Designing a minibinder for a cyanobacterial MPN domain

A tryptophan sits in a loop of an MPN domain-containing protein from Cyanophyceae, offering its broad aromatic ring to a partner. That protein is the target here, and the binder is a helical miniprotein of 76 residues.

Target sequence, possibly one domain of the full protein: MNLQISQQYLQQICQQVERHYPQESCGLLLGRVVAQVNCIVEIYPTENSWDEADLTAFAAVSGSASLGGSRRERYAIAPQTLLQVQRQARDRDLQIVGVYHSHPDHPASPSEFDRAIAWPQYSYLILSVLQGQVRDHRSWRLDEQHQFQEEKILYTNAAEIDKSL

Starting binder: MNAFQVALLAHIVITIQVRGYLAKSKERKEELKDFDREVLDFPDLPKEKQRSLRKRAEKEGFAEKQLAILDEMINE

A model of the two together, with the target as the first chain:
């Protein structure tokens, strides 16, 4: 299991998450699956507020309506955005192959919330942002027991990604 | 579509895609890829096509809640 991403796109992700610190930020990873490698062709940063998307998406995924009140998660992606991006990806013969999000002042390791909402096969790129600077990034994928396992990141330049995909 | 319908449709599409990634045969992978691409446009499809995909979703073992959302879209 591997994630392949250009250094250019990784830089763009780092700039986004540093700019939003101390808030958590996230986005979608678009690309293709080649021999168990999730090959990133494009990123889709998301600017959606968790307030509205959280209540709708979490209730739909969990099947629980008891998530009301002031409880919030700051890095969920709205279902409307997911569906829109799914359609745009299909039209370009791409697919969503993963999600990235930041952990302000925490390690690049998945939380219990991250595991609970995760999908099999998707790469979960987590960036640790300490005092406004990305200090670590790791990628994770669920195993058959719904537990995250760290996966290797293969770094390329933008020219190689365009030619090899 | 209301917010619940959008969420459950997105969930159905992702479920089909994940099953396609995990499927062992190339034929099954392509079958599921075709299925997810059609379901992605479900609200905009003709009623006959919607009913066909709804039957396919039941055959694929989707939950009652997901199937009910498709039924709501067909009856709108």

The tryptophan is the target's W119. The binder's first helix lies against it and against target residues V61, P79, L83 and Q86, while the second helix meets the target's R87, R90 and D93. All structures and outcomes here are computed, and none has been checked by experiment. Each candidate makes replacements in the binder and is compared with the current lead, initially the starting design.

Problem: What does V6→K/I14→R/Q17→A/D36→F do?

Solution: This candidate is a far poorer predicted binder. In the starting binder, V6 rests on the target's P79 and Q80, and I14 on its W119, while positions 17 and 36 make little or no contact. Charge may suit those largely nonpolar contacts badly, but the candidate has no reliable modelled placement to confirm it.

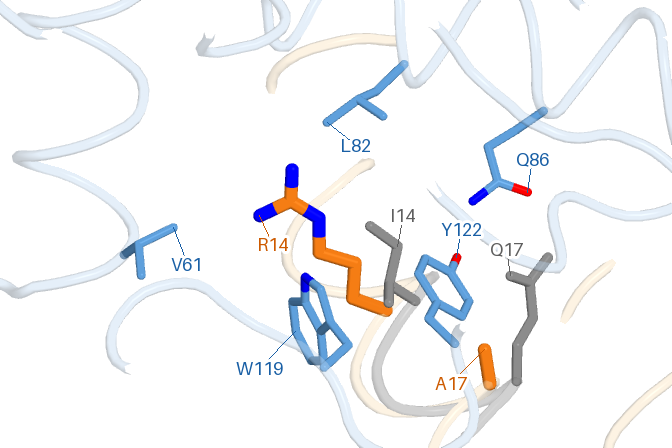
I14→R and Q17→A, with old side chains gray, new ones orange, and target residues including Q86, W119 and Y122 blue. Each close-up shows one of several predicted models, with close polar atoms joined by dashes; the text follows the consensus of the predictions, so the two can differ.

Problem: How does T15→E fare on its own?

Solution: It is predicted to be advantageous and becomes the current lead. In the first helix, threonine only grazes the target's W119, and glutamate has no steady partner. Elsewhere, binder F4 and L8 gain contact with target A57 and V61, and the binder's A10 backbone hydrogen-bonds to target Q86, though binder Y21 loses target Q95. The benefit may come indirectly, from how the helix settles.

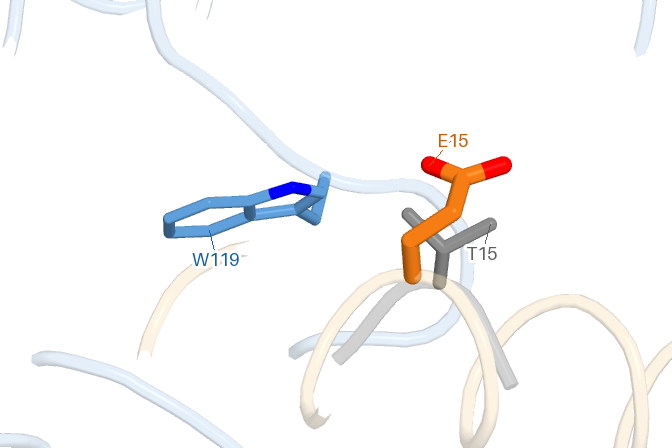
T15→E beside target W119.

Problem: What about F4→V/V13→H/L40→K/K65→W?

Solution: The set is predicted to be severely damaging. In the current lead, these positions respectively meet the target's A57 and A60, its Q86, its Q86, R87 and R90, and its A60 backbone. The candidate cannot be placed with confidence. Lysine beside the target's arginines could be repelled, though any of the replacements might contribute.

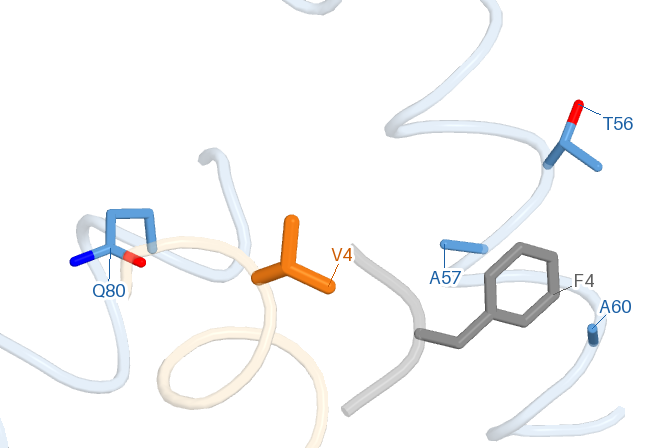
F4→V with target T56, A57, A60 and Q80.

Problem: What happens with the hydrophobic exchange F4→L/L40→F?

Solution: The result is a much poorer predicted binder, with no dependable binding geometry. Binder F4 normally covers the target's A57 and A60, and binder L40 nestles against its Q86, R87 and R90. Both positions stay nonpolar, so shape probably matters at one or both.

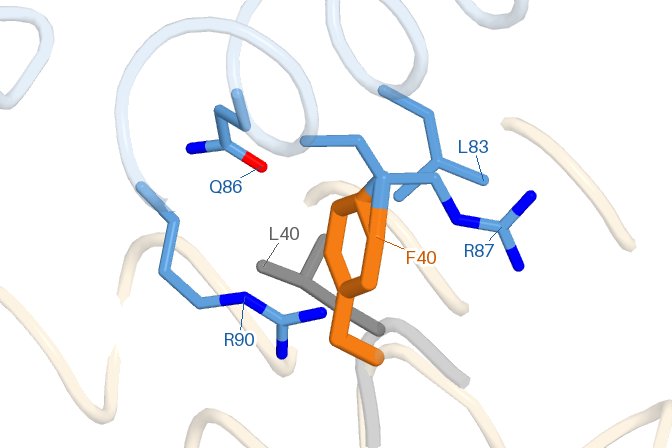
L40→F among target L83, Q86, R87 and R90.

Problem: How does L9→S/A10→K affect the design?

Solution: It is predicted to be very damaging. Both original residues lean from the first helix onto the target's L83. Polar serine and long, charged lysine plausibly make poor partners for that leucine, although the new contacts are too uncertain to read.

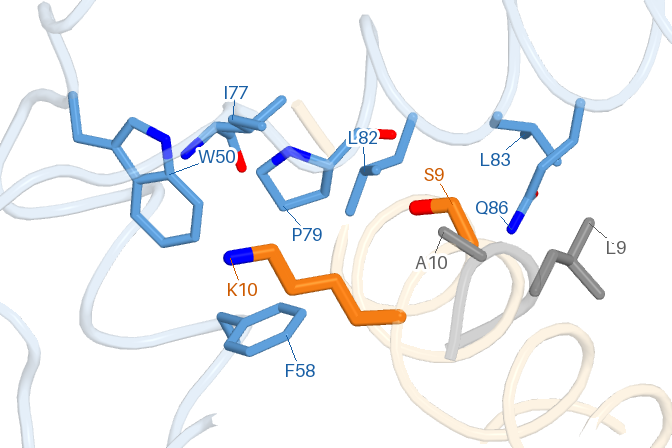
A10→K and L9→S near target P79, L82, L83 and Q86.

Problem: What comes of A7→Q/A10→Q/R37→F/K65→H?

Solution: This is a far poorer predicted binder. The binder's A7 tucks among target A57, F58, V61 and P79, and its A10 lies on target L83, so glutamines may crowd both sites. Positions 37 and 65 also have partners, the target's R90 and A60. Without a trustworthy complex, the causes stay unresolved.

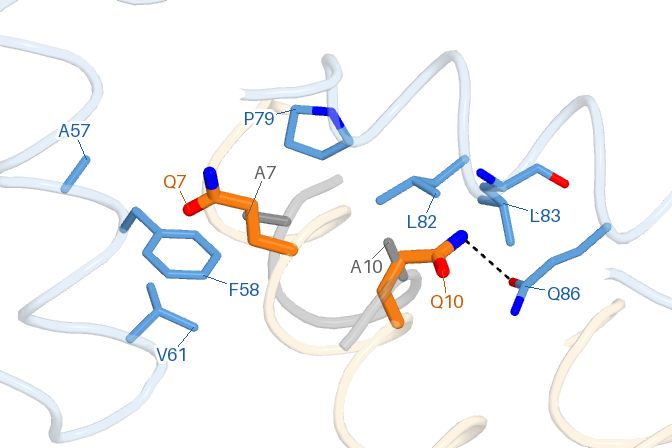
A7→Q and A10→Q with target F58, V61, P79 and L83.

Problem: Where does F4→Y/A7→I/R37→K/K65→V leave the design?

Solution: These replacements are predicted to be highly damaging, and no clear arrangement emerges. Tyrosine keeps the ring facing target A57 and A60, and lysine keeps the charge beside target R90. However, branched isoleucine may crowd position 7, and valine cannot supply the lysine side chain's hydrogen bond to the target's A60 backbone.

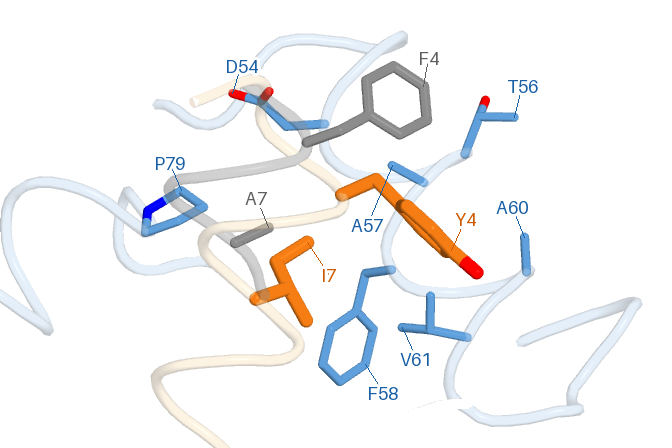
A7→I and F4→Y near target A57, F58, A60, V61 and P79.

Problem: What is the effect of A3→S/A7→L/L8→Q/I14→V?

Solution: The candidate is a poorer predicted binder. Binder S3 gains a hydrogen bond to target Q80, and positions 7, 8 and 14 keep their partners. Yet the binder's H11 leaves target S62, and its Y21 and Q66 lose hydrogen bonds to target Q121 and V61. A shifted helix may outweigh the gains, which include a salt bridge from binder R37 to target D93.

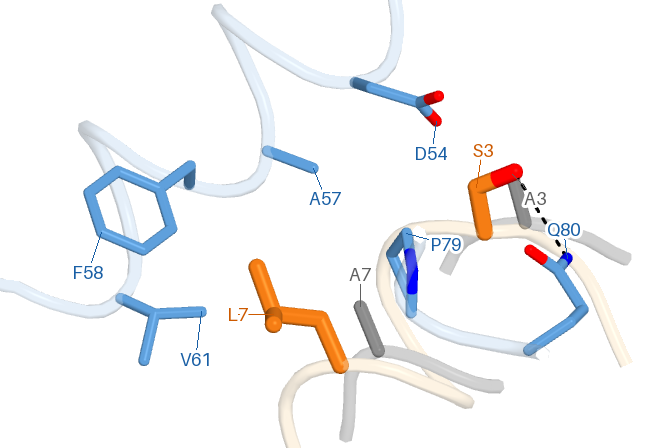
A7→L and A3→S with target A57, V61, P79 and Q80.

Problem: How does L8→H/K65→L compare?

Solution: The pair is predicted to be tolerated, with no clear change, so the current lead stays. Histidine touches target V61 as leucine did, while position 65, in the fourth helix, loses its hydrogen bond to the target's A60 backbone. Binder Y21 switches its hydrogen bond from target Q121 to Q95. Neither original side chain appears essential.

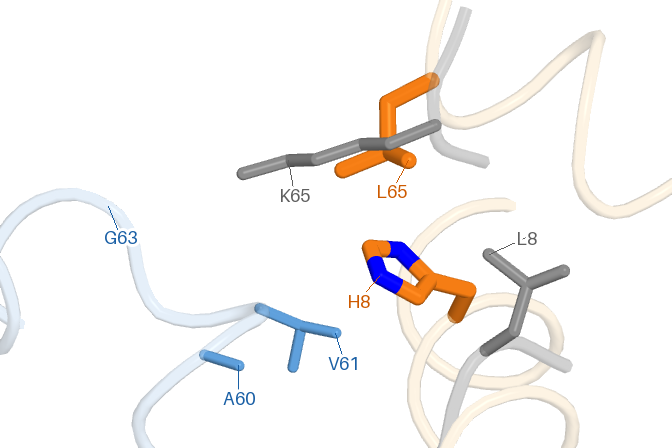
L8→H and K65→L beside target A60, V61 and G63.

Problem: What does V6→K/I14→R/R56→Q/E72→Y bring?

Solution: It gives a much poorer predicted binder whose position on the target is uncertain. Binder R56 and E72 have no steady target contact to lose. Suspicion again falls on the charges replacing nonpolar contacts with the target's P79, L83 and W119, though neither is tested alone.

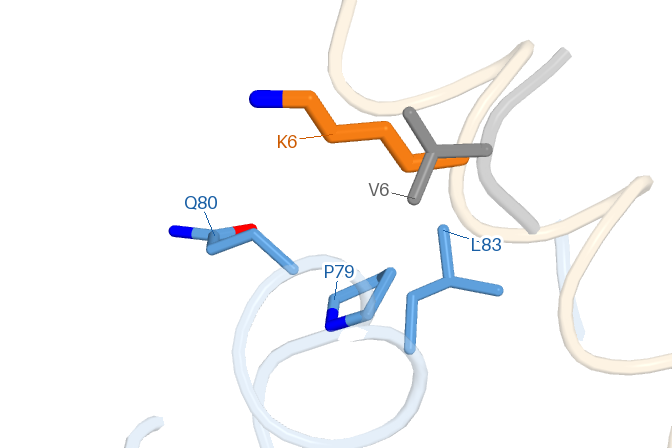
V6→K with target P79, Q80 and L83.

Problem: What does R37→Y do by itself?

Solution: This single replacement is predicted to be severely damaging. From the second helix, binder R37 lies along target R90 and hydrogen-bonds to it through its own backbone. Tyrosine yields no credible complex. Since phenylalanine and lysine here also appear in far poorer candidates, arginine's particular reach and shape may matter.

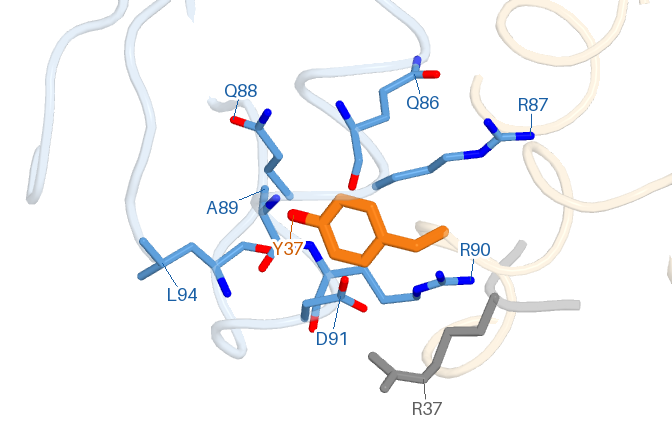
R37→Y near target Q86, R87, R90 and D91.

Problem: How does L8→D/A10→D/V13→A/L22→F turn out?

Solution: A far poorer predicted binder results, with no reliable placement. The original first-helix residues touch the target's V61, L83, Q86 and Q121, respectively. Burying aspartates against valine and leucine is probably costly, and the size changes at 13 and 22 could add to that.

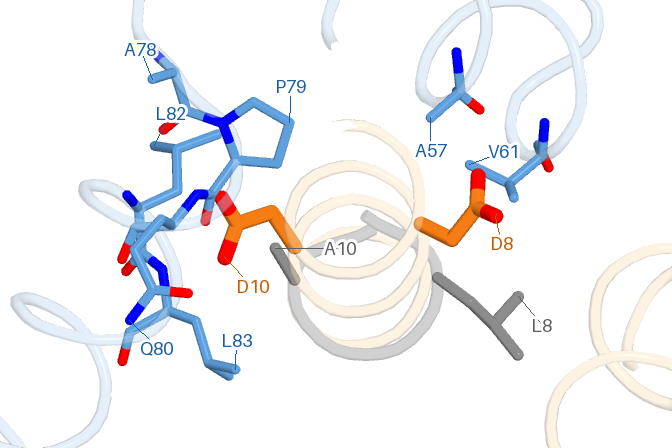
A10→D and L8→D with target V61, P79, L82 and L83.

Problem: What follows from A7→R/L40→Q?

Solution: The combination is predicted to be very damaging. Arginine seems too large and polar for alanine's niche by target F58 and V61, and glutamine may fit less well than leucine along the target's R87 and R90. Both are inferences from the current lead, since the candidate's geometry is unresolved.

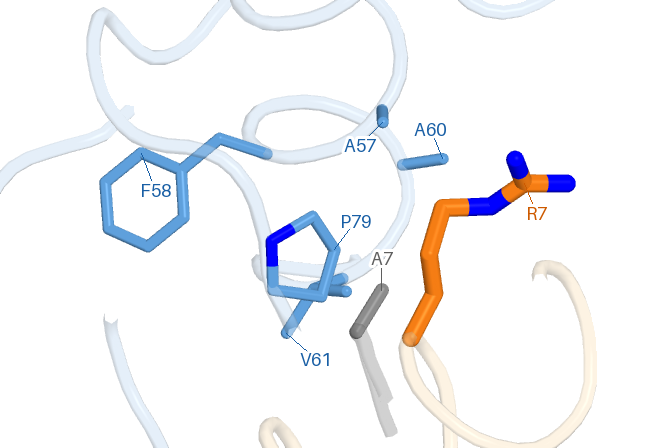
A7→R among target A57, F58, V61 and P79.

Problem: What about Q66→Y alone?

Solution: It is predicted to be tolerated, about level with the current lead, and is not kept. Glutamine's hydrogen bond from the fourth helix to the target's V61 backbone gives way to a light brush against its V61 and W119. That bond seems dispensable, or is offset by gains such as binder A10 reaching target L82.

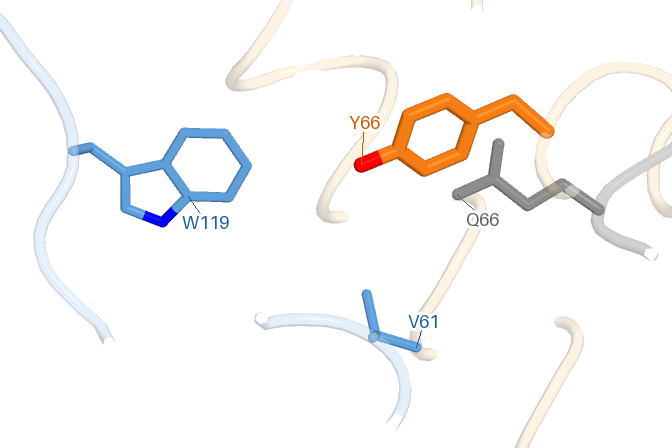
Q66→Y beside target V61 and W119.

Problem: How does A7→H/K65→L perform?

Solution: This candidate is a much poorer predicted binder. Histidine keeps target V61 and P79 but loses A57 and F58, and binder positions 4 and 65 both let go of target A60. K65→L is tolerated alongside L8→H, so a poor fit of the ring at position 7 is the likelier cause.

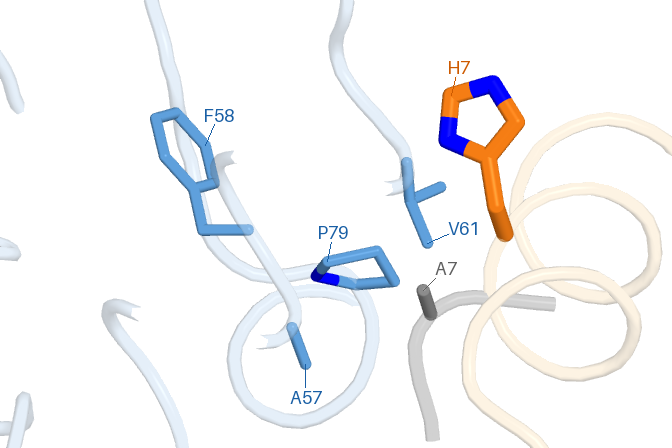
A7→H with target A57, F58, V61 and P79.

Problem: What is the result of V6→H/L40→E?

Solution: The pair is predicted to be highly damaging and produces no convincing complex. Glutamate might look like a match for the target's R87 and R90, but it removes the leucine that lies against them. Histidine meanwhile replaces a compact valine on target P79, Q80 and L83. Either loss could be responsible.

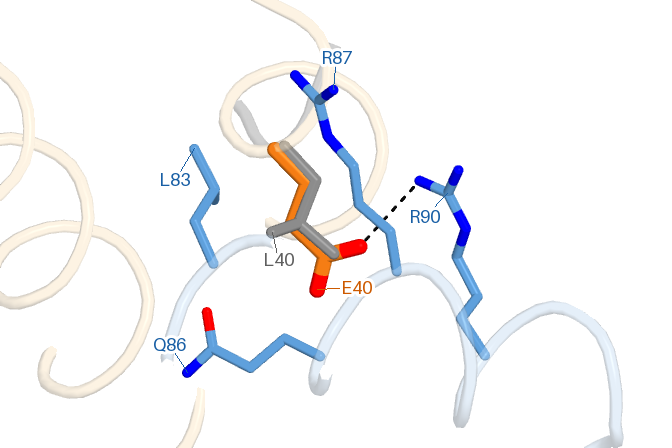
L40→E near target L83, Q86, R87 and R90.

Problem: What happens with I14→W/K59→D?

Solution: This is a better predicted binder, and both replacements join E15 in the current lead. Where isoleucine touches only target W119, tryptophan also reaches its P120 and Y122 and hydrogen-bonds to the P120 backbone. Binder D41 gains a salt bridge to target R87. Position 59, in the third helix, has no steady contact either way, so the ring is a plausible but unisolated explanation.

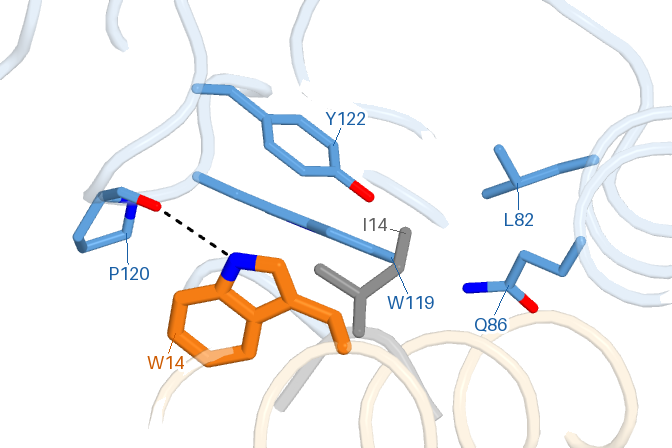
I14→W with target W119, P120 and Y122.

Problem: How does W14→I/Y21→R/D36→E/Q66→Y fare?

Solution: The set is predicted to be advantageous and becomes the current lead. Binder R21 keeps tyrosine's contacts with target V33 and Q121 and hydrogen-bonds to the target's N38 and Q121 backbone, despite sitting near its like-charged R141. Position 14 retreats to target W119 alone, binder Y66 skims that ring, and binder E36 has no steady partner. The binder's Q17 gains a hydrogen bond to target Y122, and its R37 a salt bridge to target D93. These polar links may outweigh the lost tryptophan, but no single replacement can take the credit.

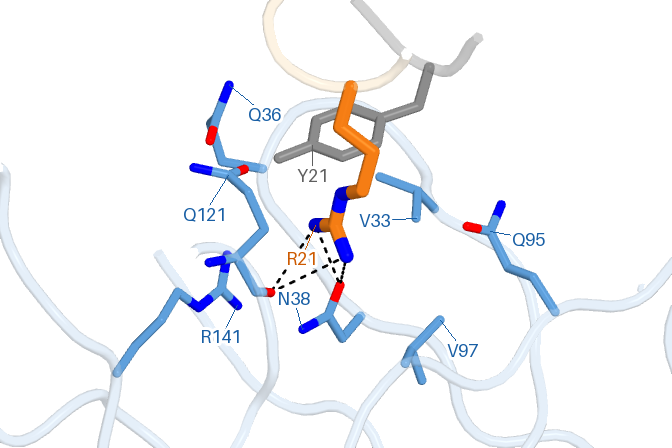
Y21→R among target V33, N38, Q121 and R141.

That candidate is the best overall and a far better predicted binder than the start, carrying T15→E/Y21→R/D36→E/K59→D/Q66→Y.

Final binder: MNAFQVALLAHIVIEIQVRGRLAKSKERKEELKDFEREVLDFPDLPKEKQRSLRKRAEDEGFAEKYLAILDEMINE

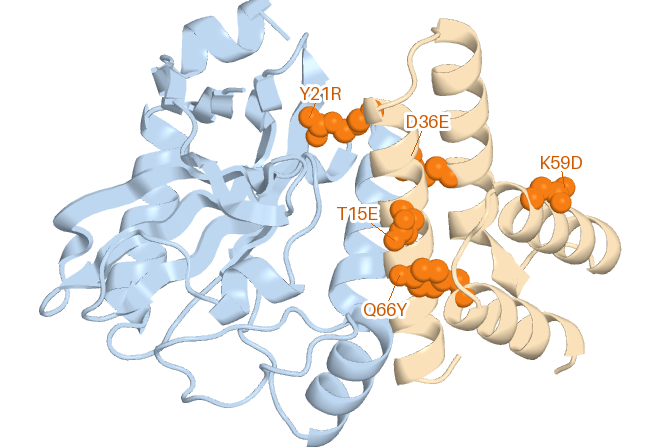
The whole final complex, with the target pale blue, the binder pale orange, and side chains that differ from the start as orange spheres.

The predictions favor a first helix with a compact nonpolar face. Binder V6, A7, L9 and A10 cover the target's surface around P79 and L83, with binder F4 on target A60. Position 14 appears to suit a sizeable hydrophobic side chain, isoleucine or tryptophan, against target W119, and glutamate is favored over threonine at 15. Farther along, the best design uses hydrogen-bonding residues, Q17 and R21, to reach the target's Y122, N38 and Q121.

On the second helix, the predictions favor arginine at 37 and leucine at 40 against target R90, with binder K33 and D41 forming salt bridges to target D93 and R90. Binder positions 8, 65 and 66 allow some variation. The predictions argue against tyrosine at 37 and, from combined replacements only, against enlarging the alanines at 7 and 10, putting charge on the nonpolar face, or replacing the leucine at 40, even with a charge that looks complementary.